# Nanobody mutations against a DUF5611 domain-containing protein

The target is a DUF5611 domain-containing protein from Candidatus Thermoplasmatota.

Target sequence: MRSYSIKRGHKPDLNALIKKYFGAEGDVENGMEFVAEGIGKIHIKKEKNSILIETEPMPGDAGGVEIIKKWNDFLFEATGRTAKERKKLMEKEMTGK

Starting nanobody, numbered sequentially along the chain: EVQLLESGGGLVQPGGSLRLSCAASGFTISIYVMSWVRQAPGKGPEWVSGIYVYHNIIYYADSVKGRFTISRDNSKNTLYLQMNSLRAEDTAVYYCAREDEEYLQEEFDYRGQGTLVTVSS

Backbone model:
């Protein structure tokens, strides 16, 4: 699973966002698993200051380019961080810097 | 410096299969959107498939969905395209590309020299 830190001061309604973007219902505090059209299976769980997410692409269920915008928009609302800000954090994680 | 080196092209009969490789150097593919783009003779470039590697999100053009499979090996810093059920209209030079996640399909930071795929009976 990948960890996505939530920006300090950002207060997302994650259950509502998951319903809005993926149509899934549940409580992210307990962990959720659902199929998202065009992405595949999503496992998602809220931690203290982050969101743990794993995606499992499914054959025949892949989307087009629109899926990337949807993913980035979801993560922006969920974390308060832009794709560019998240990329900088990913670079630090990959290099340990 | 960033380099992308495509390989695996060749001549194949309709219905056949090929696997393309793209060896990346000068950067790690794991945090980028990587894609395959093709250009048929006398036509403009056509986006084929992409992968947002860090998030494991895979997507395809409708024309290849169900026939082509994009994949990668992060430890080898290499992108792949498995092409099955090939058709004459798949004939093109295939390029590996690194995309800007904010300007997907509009601007490629880098692309390789390409590898020719010819589908002919």
């Amino acid at each position: 699973m990948r960890s996505y830190s939530i920006k300090r001061g950002h207060k997302p309604d994650l259950n509502a966002l998951i319903k809005k973007y993926f149509g899934a219902e549940g409580d992210v505090e307990n962990g959720m698993e659902f199929v998202a059209e065009g992405i595949g299976k999503i496992h998602i769980k809220k931690e203290k200051n982050s969101i743990l997410i794993e995606t499992e692409p499914m054959p025949g269920d892949a989307g087009g380019v629109e899926i990337i915008k949807k993913w980035n928009d979801f993560l922006f609302e969920a974390t308060g961080r832009t794709a560019k800000e998240r990329k900088k954090l990913m670079e630090k994680e990959m290099t340990g810097k | 410096e960033v380099q992308l080196l495509e390989s695996g092209g060749g001549l194949v009969q309709p219905g056949g299969s090929l696997r393309l490789s793209c060896a990346a150097s000068g950067f790690t593919i794991s945090i980028y959107v990587m894609s395959w783009v093709r250009q048929a003779p006398g036509k403009g470039p056509e986006w084929v498939s992409g992968i947002y590697v860090y998030h494991n999100i895979i997507y395809y053009a409708d024309s290849v969905k169900g026939r082509f499979t994009i994949s990668r090996d992060n430890s080898k810093n290499t992108l792949y395209l498995q092409m099955n059920s090939l058709r004459a209209e798949d004939t093109a030079v295939y390029y590996c590309a690194r995309e800007d996640e904010e300007y997907l399909q509009e601007e490629f930071d880098y692309r390789g020299q390409g590898t020719l795929v010819t589908v002919s009976s």

All structures and binding outcomes here come from computation, not measurement.

## Ile57→Tyr

What does Ile57→Tyr do in the binder's CDR2 loop? The candidate is predicted to bind far more weakly than the start. Ile57 rests against the target's Ile68 and Trp71, a hydrophobic patch that tyrosine may be too bulky to fit. The mutant has no reliable modelled pose to confirm this.

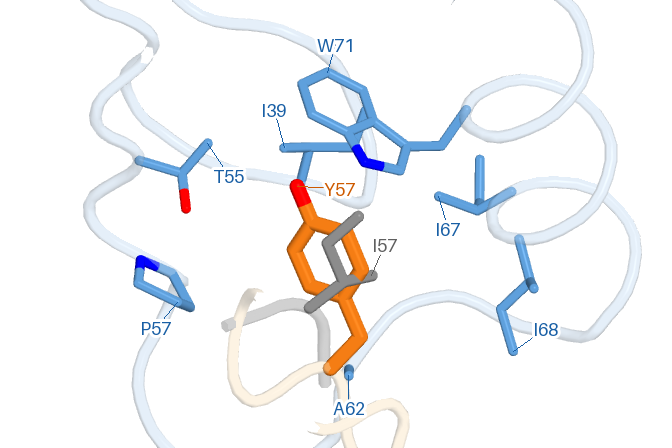
Ile57→Tyr, with the old side chain gray, the new one orange, and target residues including Ile68 and Trp71 blue. These views use one predicted model apiece and draw its polar contacts as dashes; only those that persist from model to model count as bonds in the text.

## Ile57→Pro

How does Ile57→Pro compare? It is far inferior to the start by the score. Again the binder cannot be placed with confidence. Proline restricts the backbone and may distort the loop facing target Ile68 and Trp71.

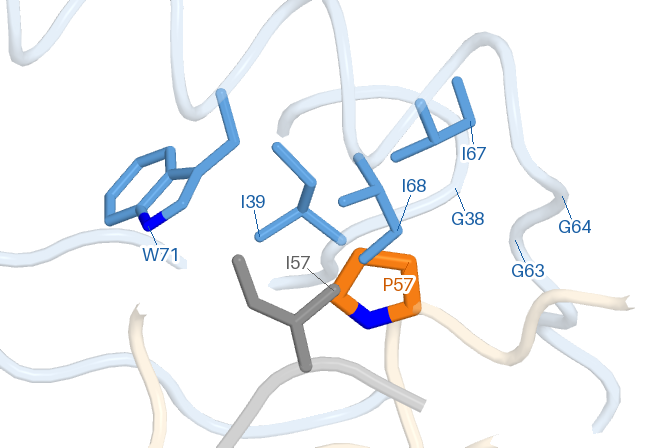
Ile57→Pro near target Ile67, Ile68 and Trp71.

## Ser30→Asp

What follows from Ser30→Asp in the binder's CDR1? Predicted binding is tighter, and this candidate becomes the running best. Serine only grazes target Met94, whereas aspartate forms a salt bridge with target Arg2. That pairing probably helps, though the pose also shifts, bringing binder Thr28 against target Met94 and binder Ile31 against target Lys87.

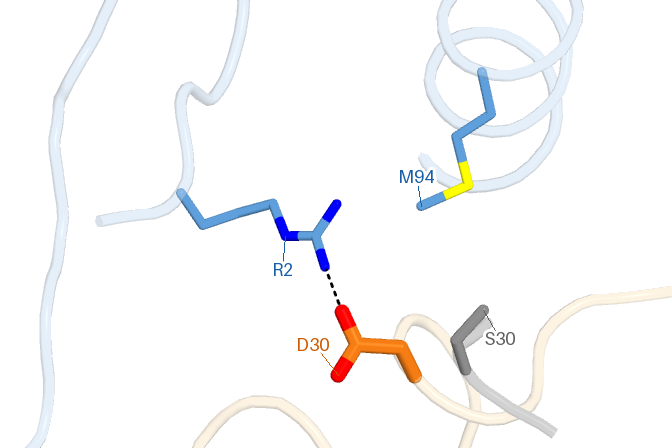
Ser30→Asp with target Arg2 and Met94.

## Thr28→Ile

Does Thr28→Ile, also in CDR1, make a difference? The candidate is superior by the score, so Ile28 joins Asp30 in the running best. Both threonine and isoleucine lie against target Met94. The pose shifts again, and binder Tyr52 gains a hydrogen bond to target Asn72, so the benefit may not be local.

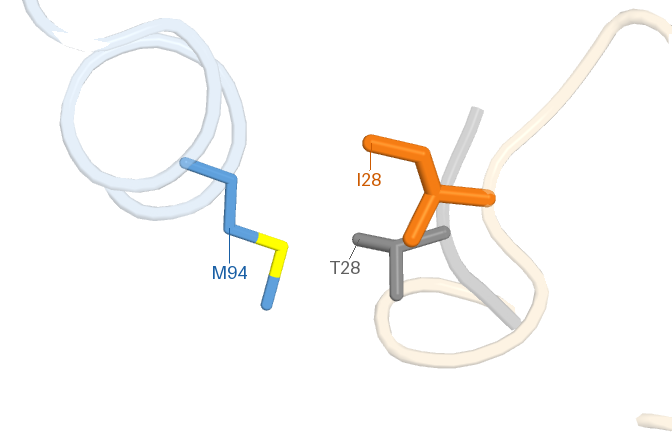
Thr28→Ile beside target Met94.

## Tyr52→Leu

What happens with Tyr52→Leu in CDR2? The candidate is predicted to bind far more tightly and takes over as the running best. Tyrosine touches target Ile68 and Trp71 and hydrogen-bonds to Asn72, while leucine touches only Trp71. A smaller hydrophobic side chain may let the loops settle better: backbone hydrogen bonds now link binder Asp30 to target Arg2 and binder Ile31 to target Lys87.

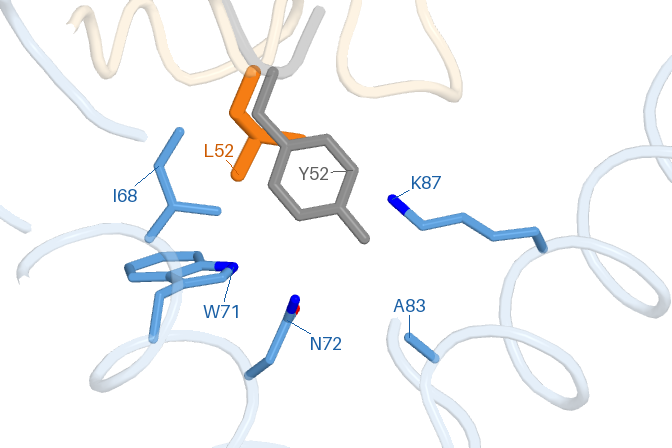
Tyr52→Leu near target Ile68, Trp71 and Asn72.

## Asp30→Trp

How does the binder fare with Asp30→Trp? By the score it is far inferior to the running best. Tryptophan leans on target Met94 but gives up the salt bridge and backbone hydrogen bond to target Arg2. The nonpolar contact appears to be a poor substitute.

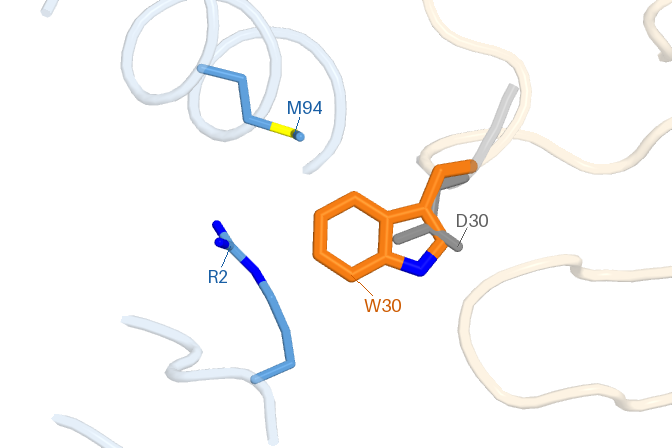
Asp30→Trp with target Arg2 and Met94.

## Leu104→Phe

What is the effect of Leu104→Phe in the binder's CDR3? Predicted binding becomes much weaker. Leucine nestles against Val65, Ile68 and Lys69 on a target helix, while phenylalanine keeps only Val65. Both side chains are hydrophobic, which suggests that the flat ring has the less suitable shape.

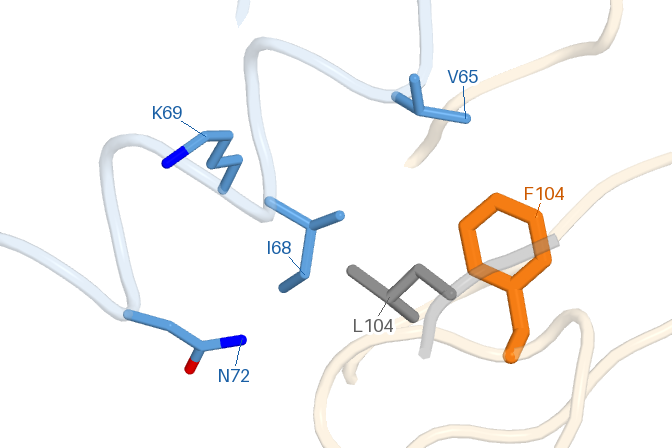
Leu104→Phe beside target Val65, Ile68 and Lys69.

## Leu52→Asn

Where does Leu52→Asn leave the binder? It is far inferior by the score, and Leu52 stays. No dependable pose emerges. Asparagine is close to leucine in size, so its polarity next to target Trp71 is a plausible cause.

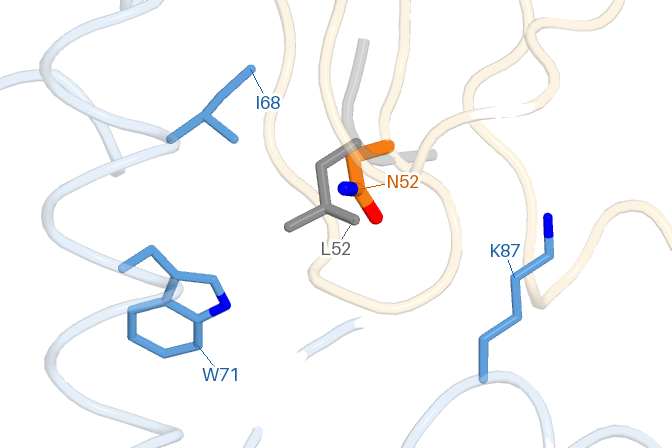
Leu52→Asn near target Ile68, Trp71 and Lys87.

## Asp30→Ser

What if Asp30→Ser restores the binder's starting residue? Predicted binding is about the same, and the running best keeps Asp30. Unlike in the starting design, serine now reaches target Arg2, with both side-chain and backbone hydrogen bonds. In this pose, a polar contact seems sufficient even without a charge.

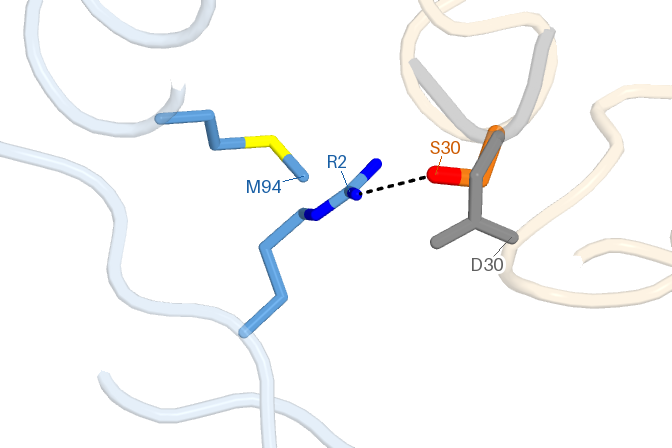
Asp30→Ser with target Arg2 and Met94.

## Gln105→Gly

Does Gln105→Gly in CDR3 matter? The candidate is roughly level by the score and is not carried forward. Glutamine lies against target Val65, which glycine hardly reaches. That contact seems to add little, although a new backbone hydrogen bond between binder Tyr60 and target Gly63 could offset its loss.

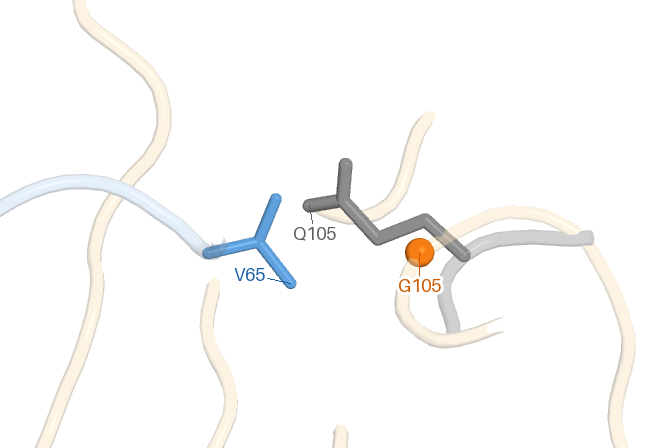
Gln105→Gly beside target Val65.

## Ile28→Asn

How does the binder respond to Ile28→Asn? Its predicted binding is essentially unchanged, and Ile28 remains. Asparagine sits against target Met94, as isoleucine and threonine do. Since a polar residue serves equally well, hydrophobicity alone cannot explain isoleucine's advantage over threonine.

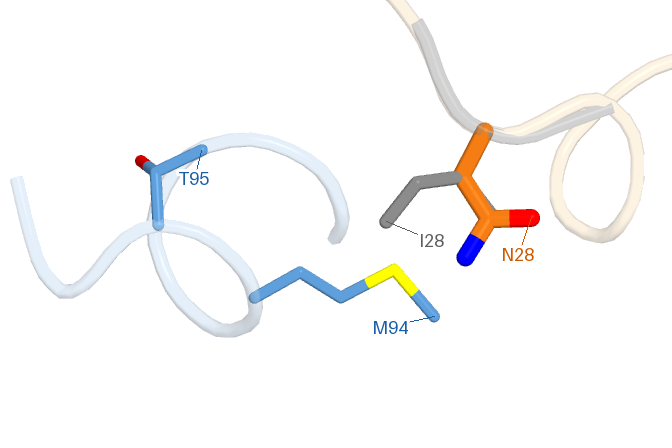
Ile28→Asn near target Met94 and Thr95.

## Tyr59→Asn

What comes of Tyr59→Asn in CDR2? This candidate is expected to bind far more weakly than the running best. Tyrosine covers target Gly64, Val65 and Ile68. Asparagine keeps Val65 and hydrogen-bonds to the Gly64 backbone, but loses Ile68. The ring's broad surface probably matters more than the new bond.

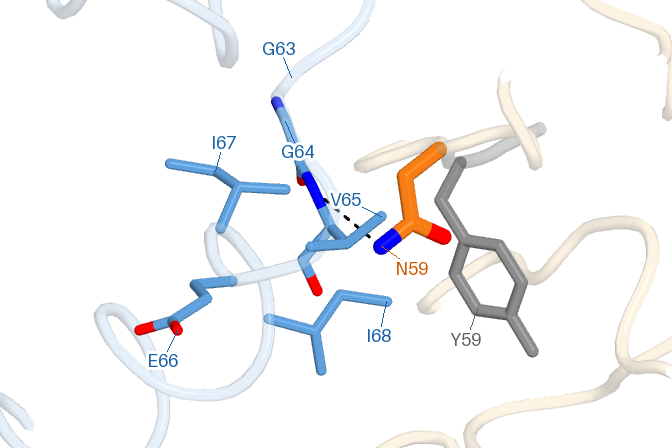
Tyr59→Asn with target Gly64, Val65 and Ile68.

## Glu102→Asp

What does shortening a CDR3 side chain with Glu102→Asp do? The result is far inferior by the score. Glutamate only brushes target Thr82 and Lys84, while aspartate meets Asn72 and Ala83 and forms a salt bridge with Lys87. However, hydrogen bonds vanish between binder Glu101 and target Asn72, and between binder Ile31 and target Lys87. The rearrangement may cost more than it gains.

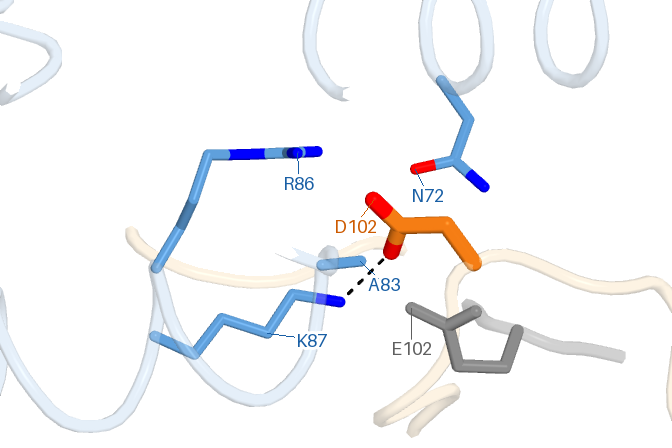
Glu102→Asp near target Asn72, Ala83 and Lys87, with the old binder laid onto the new pose.

## Tyr59→Asp

How does Tyr59→Asp perform in CDR2? Much weaker binding is predicted. Aspartate contacts the target from Gly64 through Ile68 and hydrogen-bonds to the backbone from Val65 through Ile68, so the local contacts do not explain the result. Burying a charge may be costly, and binder Ile31 also loses its hold on target Lys87.

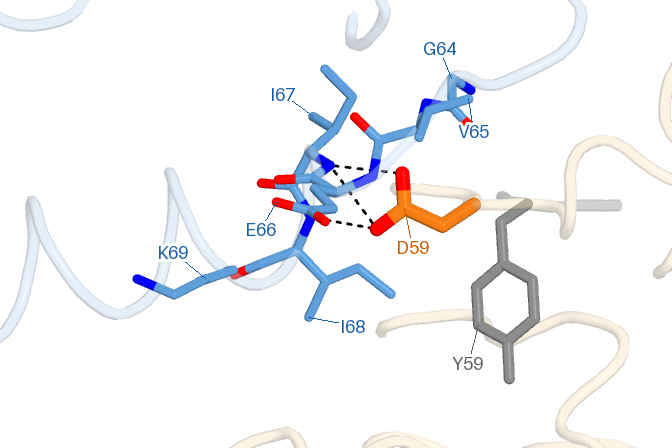
Tyr59→Asp beside target residues Gly64 through Lys69.

## Asp30→Leu

What about Asp30→Leu in CDR1? By the score, the candidate is inferior to the running best. Leucine makes only glancing contact with target Met94 and loses both links to target Arg2. As with tryptophan, the missing polar contact is the likely reason.

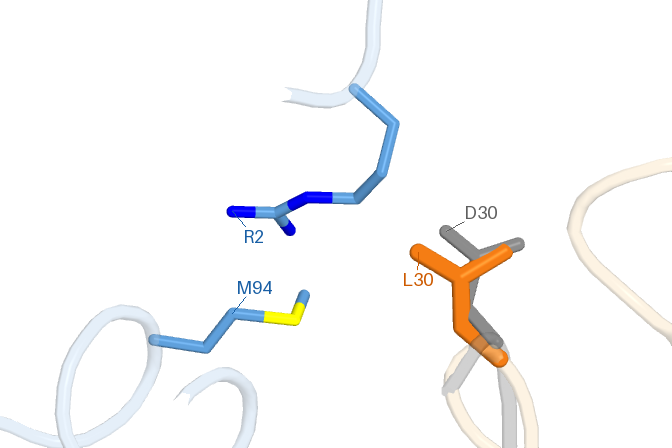
Asp30→Leu with target Arg2 and Met94.

## Ile31→Thr

Does the neighboring mutation Ile31→Thr change anything? The candidate is predicted to bind more weakly. Isoleucine lies along a target helix, touching Lys87, Met90, Glu91 and Met94. Threonine retains the backbone hydrogen bond to Lys87 but packs against only the methionines, suggesting that it fills the site less well.

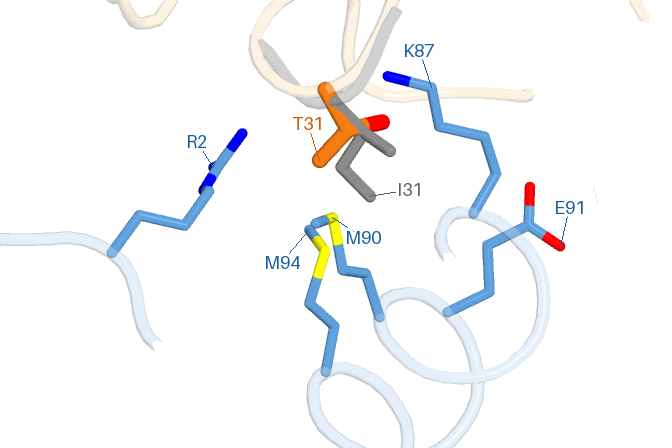
Ile31→Thr near target Lys87, Met90, Glu91 and Met94.

## Tyr32→Leu

How does Tyr32→Leu in CDR1 turn out? It is far inferior by the score. Tyrosine rests on target Lys87 and Glu91 and hydrogen-bonds to the latter, while leucine keeps only Lys87. Binder Ile31 also loses contact with target Lys87 and Met90, so tyrosine may help seat the loop.

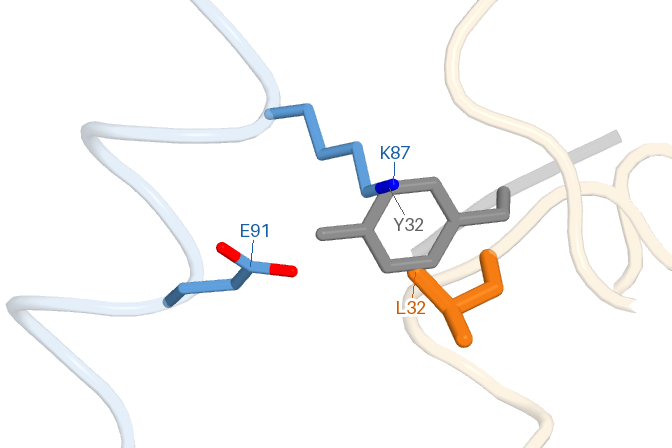
Tyr32→Leu beside target Lys87 and Glu91.

## The overall best design

The best candidate carries Thr28→Ile, Ser30→Asp and Tyr52→Leu. It is predicted to bind far more tightly than the start, and its interface is modelled with confidence.

Final sequence: EVQLLESGGGLVQPGGSLRLSCAASGFIIDIYVMSWVRQAPGKGPEWVSGILVYHNIIYYADSVKGRFTISRDNSKNTLYLQMNSLRAEDTAVYYCAREDEEYLQEEFDYRGQGTLVTVSS

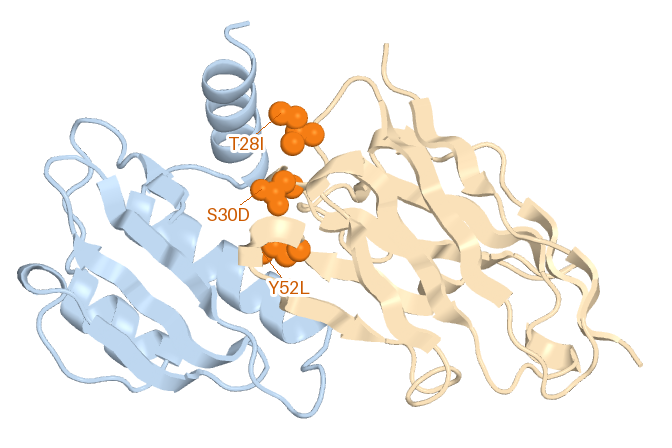
The final complex, with the target pale blue, the binder pale orange, and side chains that differ from the start as orange spheres.

## What this target wants from a binder

Against the target helix bearing Val65, Ile68 and Trp71, the predictions favor branched hydrophobic side chains at binder positions 52, 57 and 104 (leucine, isoleucine and leucine), with tyrosine at 59. In CDR1 they favor a small polar residue at 30 that reaches target Arg2, plus Ile31 and Tyr32 along the target helix from Lys87 to Met94. Binder positions 28 and 105 are more tolerant, accepting asparagine and glycine respectively.

The predictions disfavor the aromatic residues tried at binder positions 30, 52, 57 and 104, as well as leucine at 30 or 32, proline at 57, aspartate at 102, and small polar residues at 31, 52 or 59. They tend to reward side chains that fit while preserving the rest of the interface, and an extra hydrogen bond or salt bridge is no guarantee of tighter predicted binding.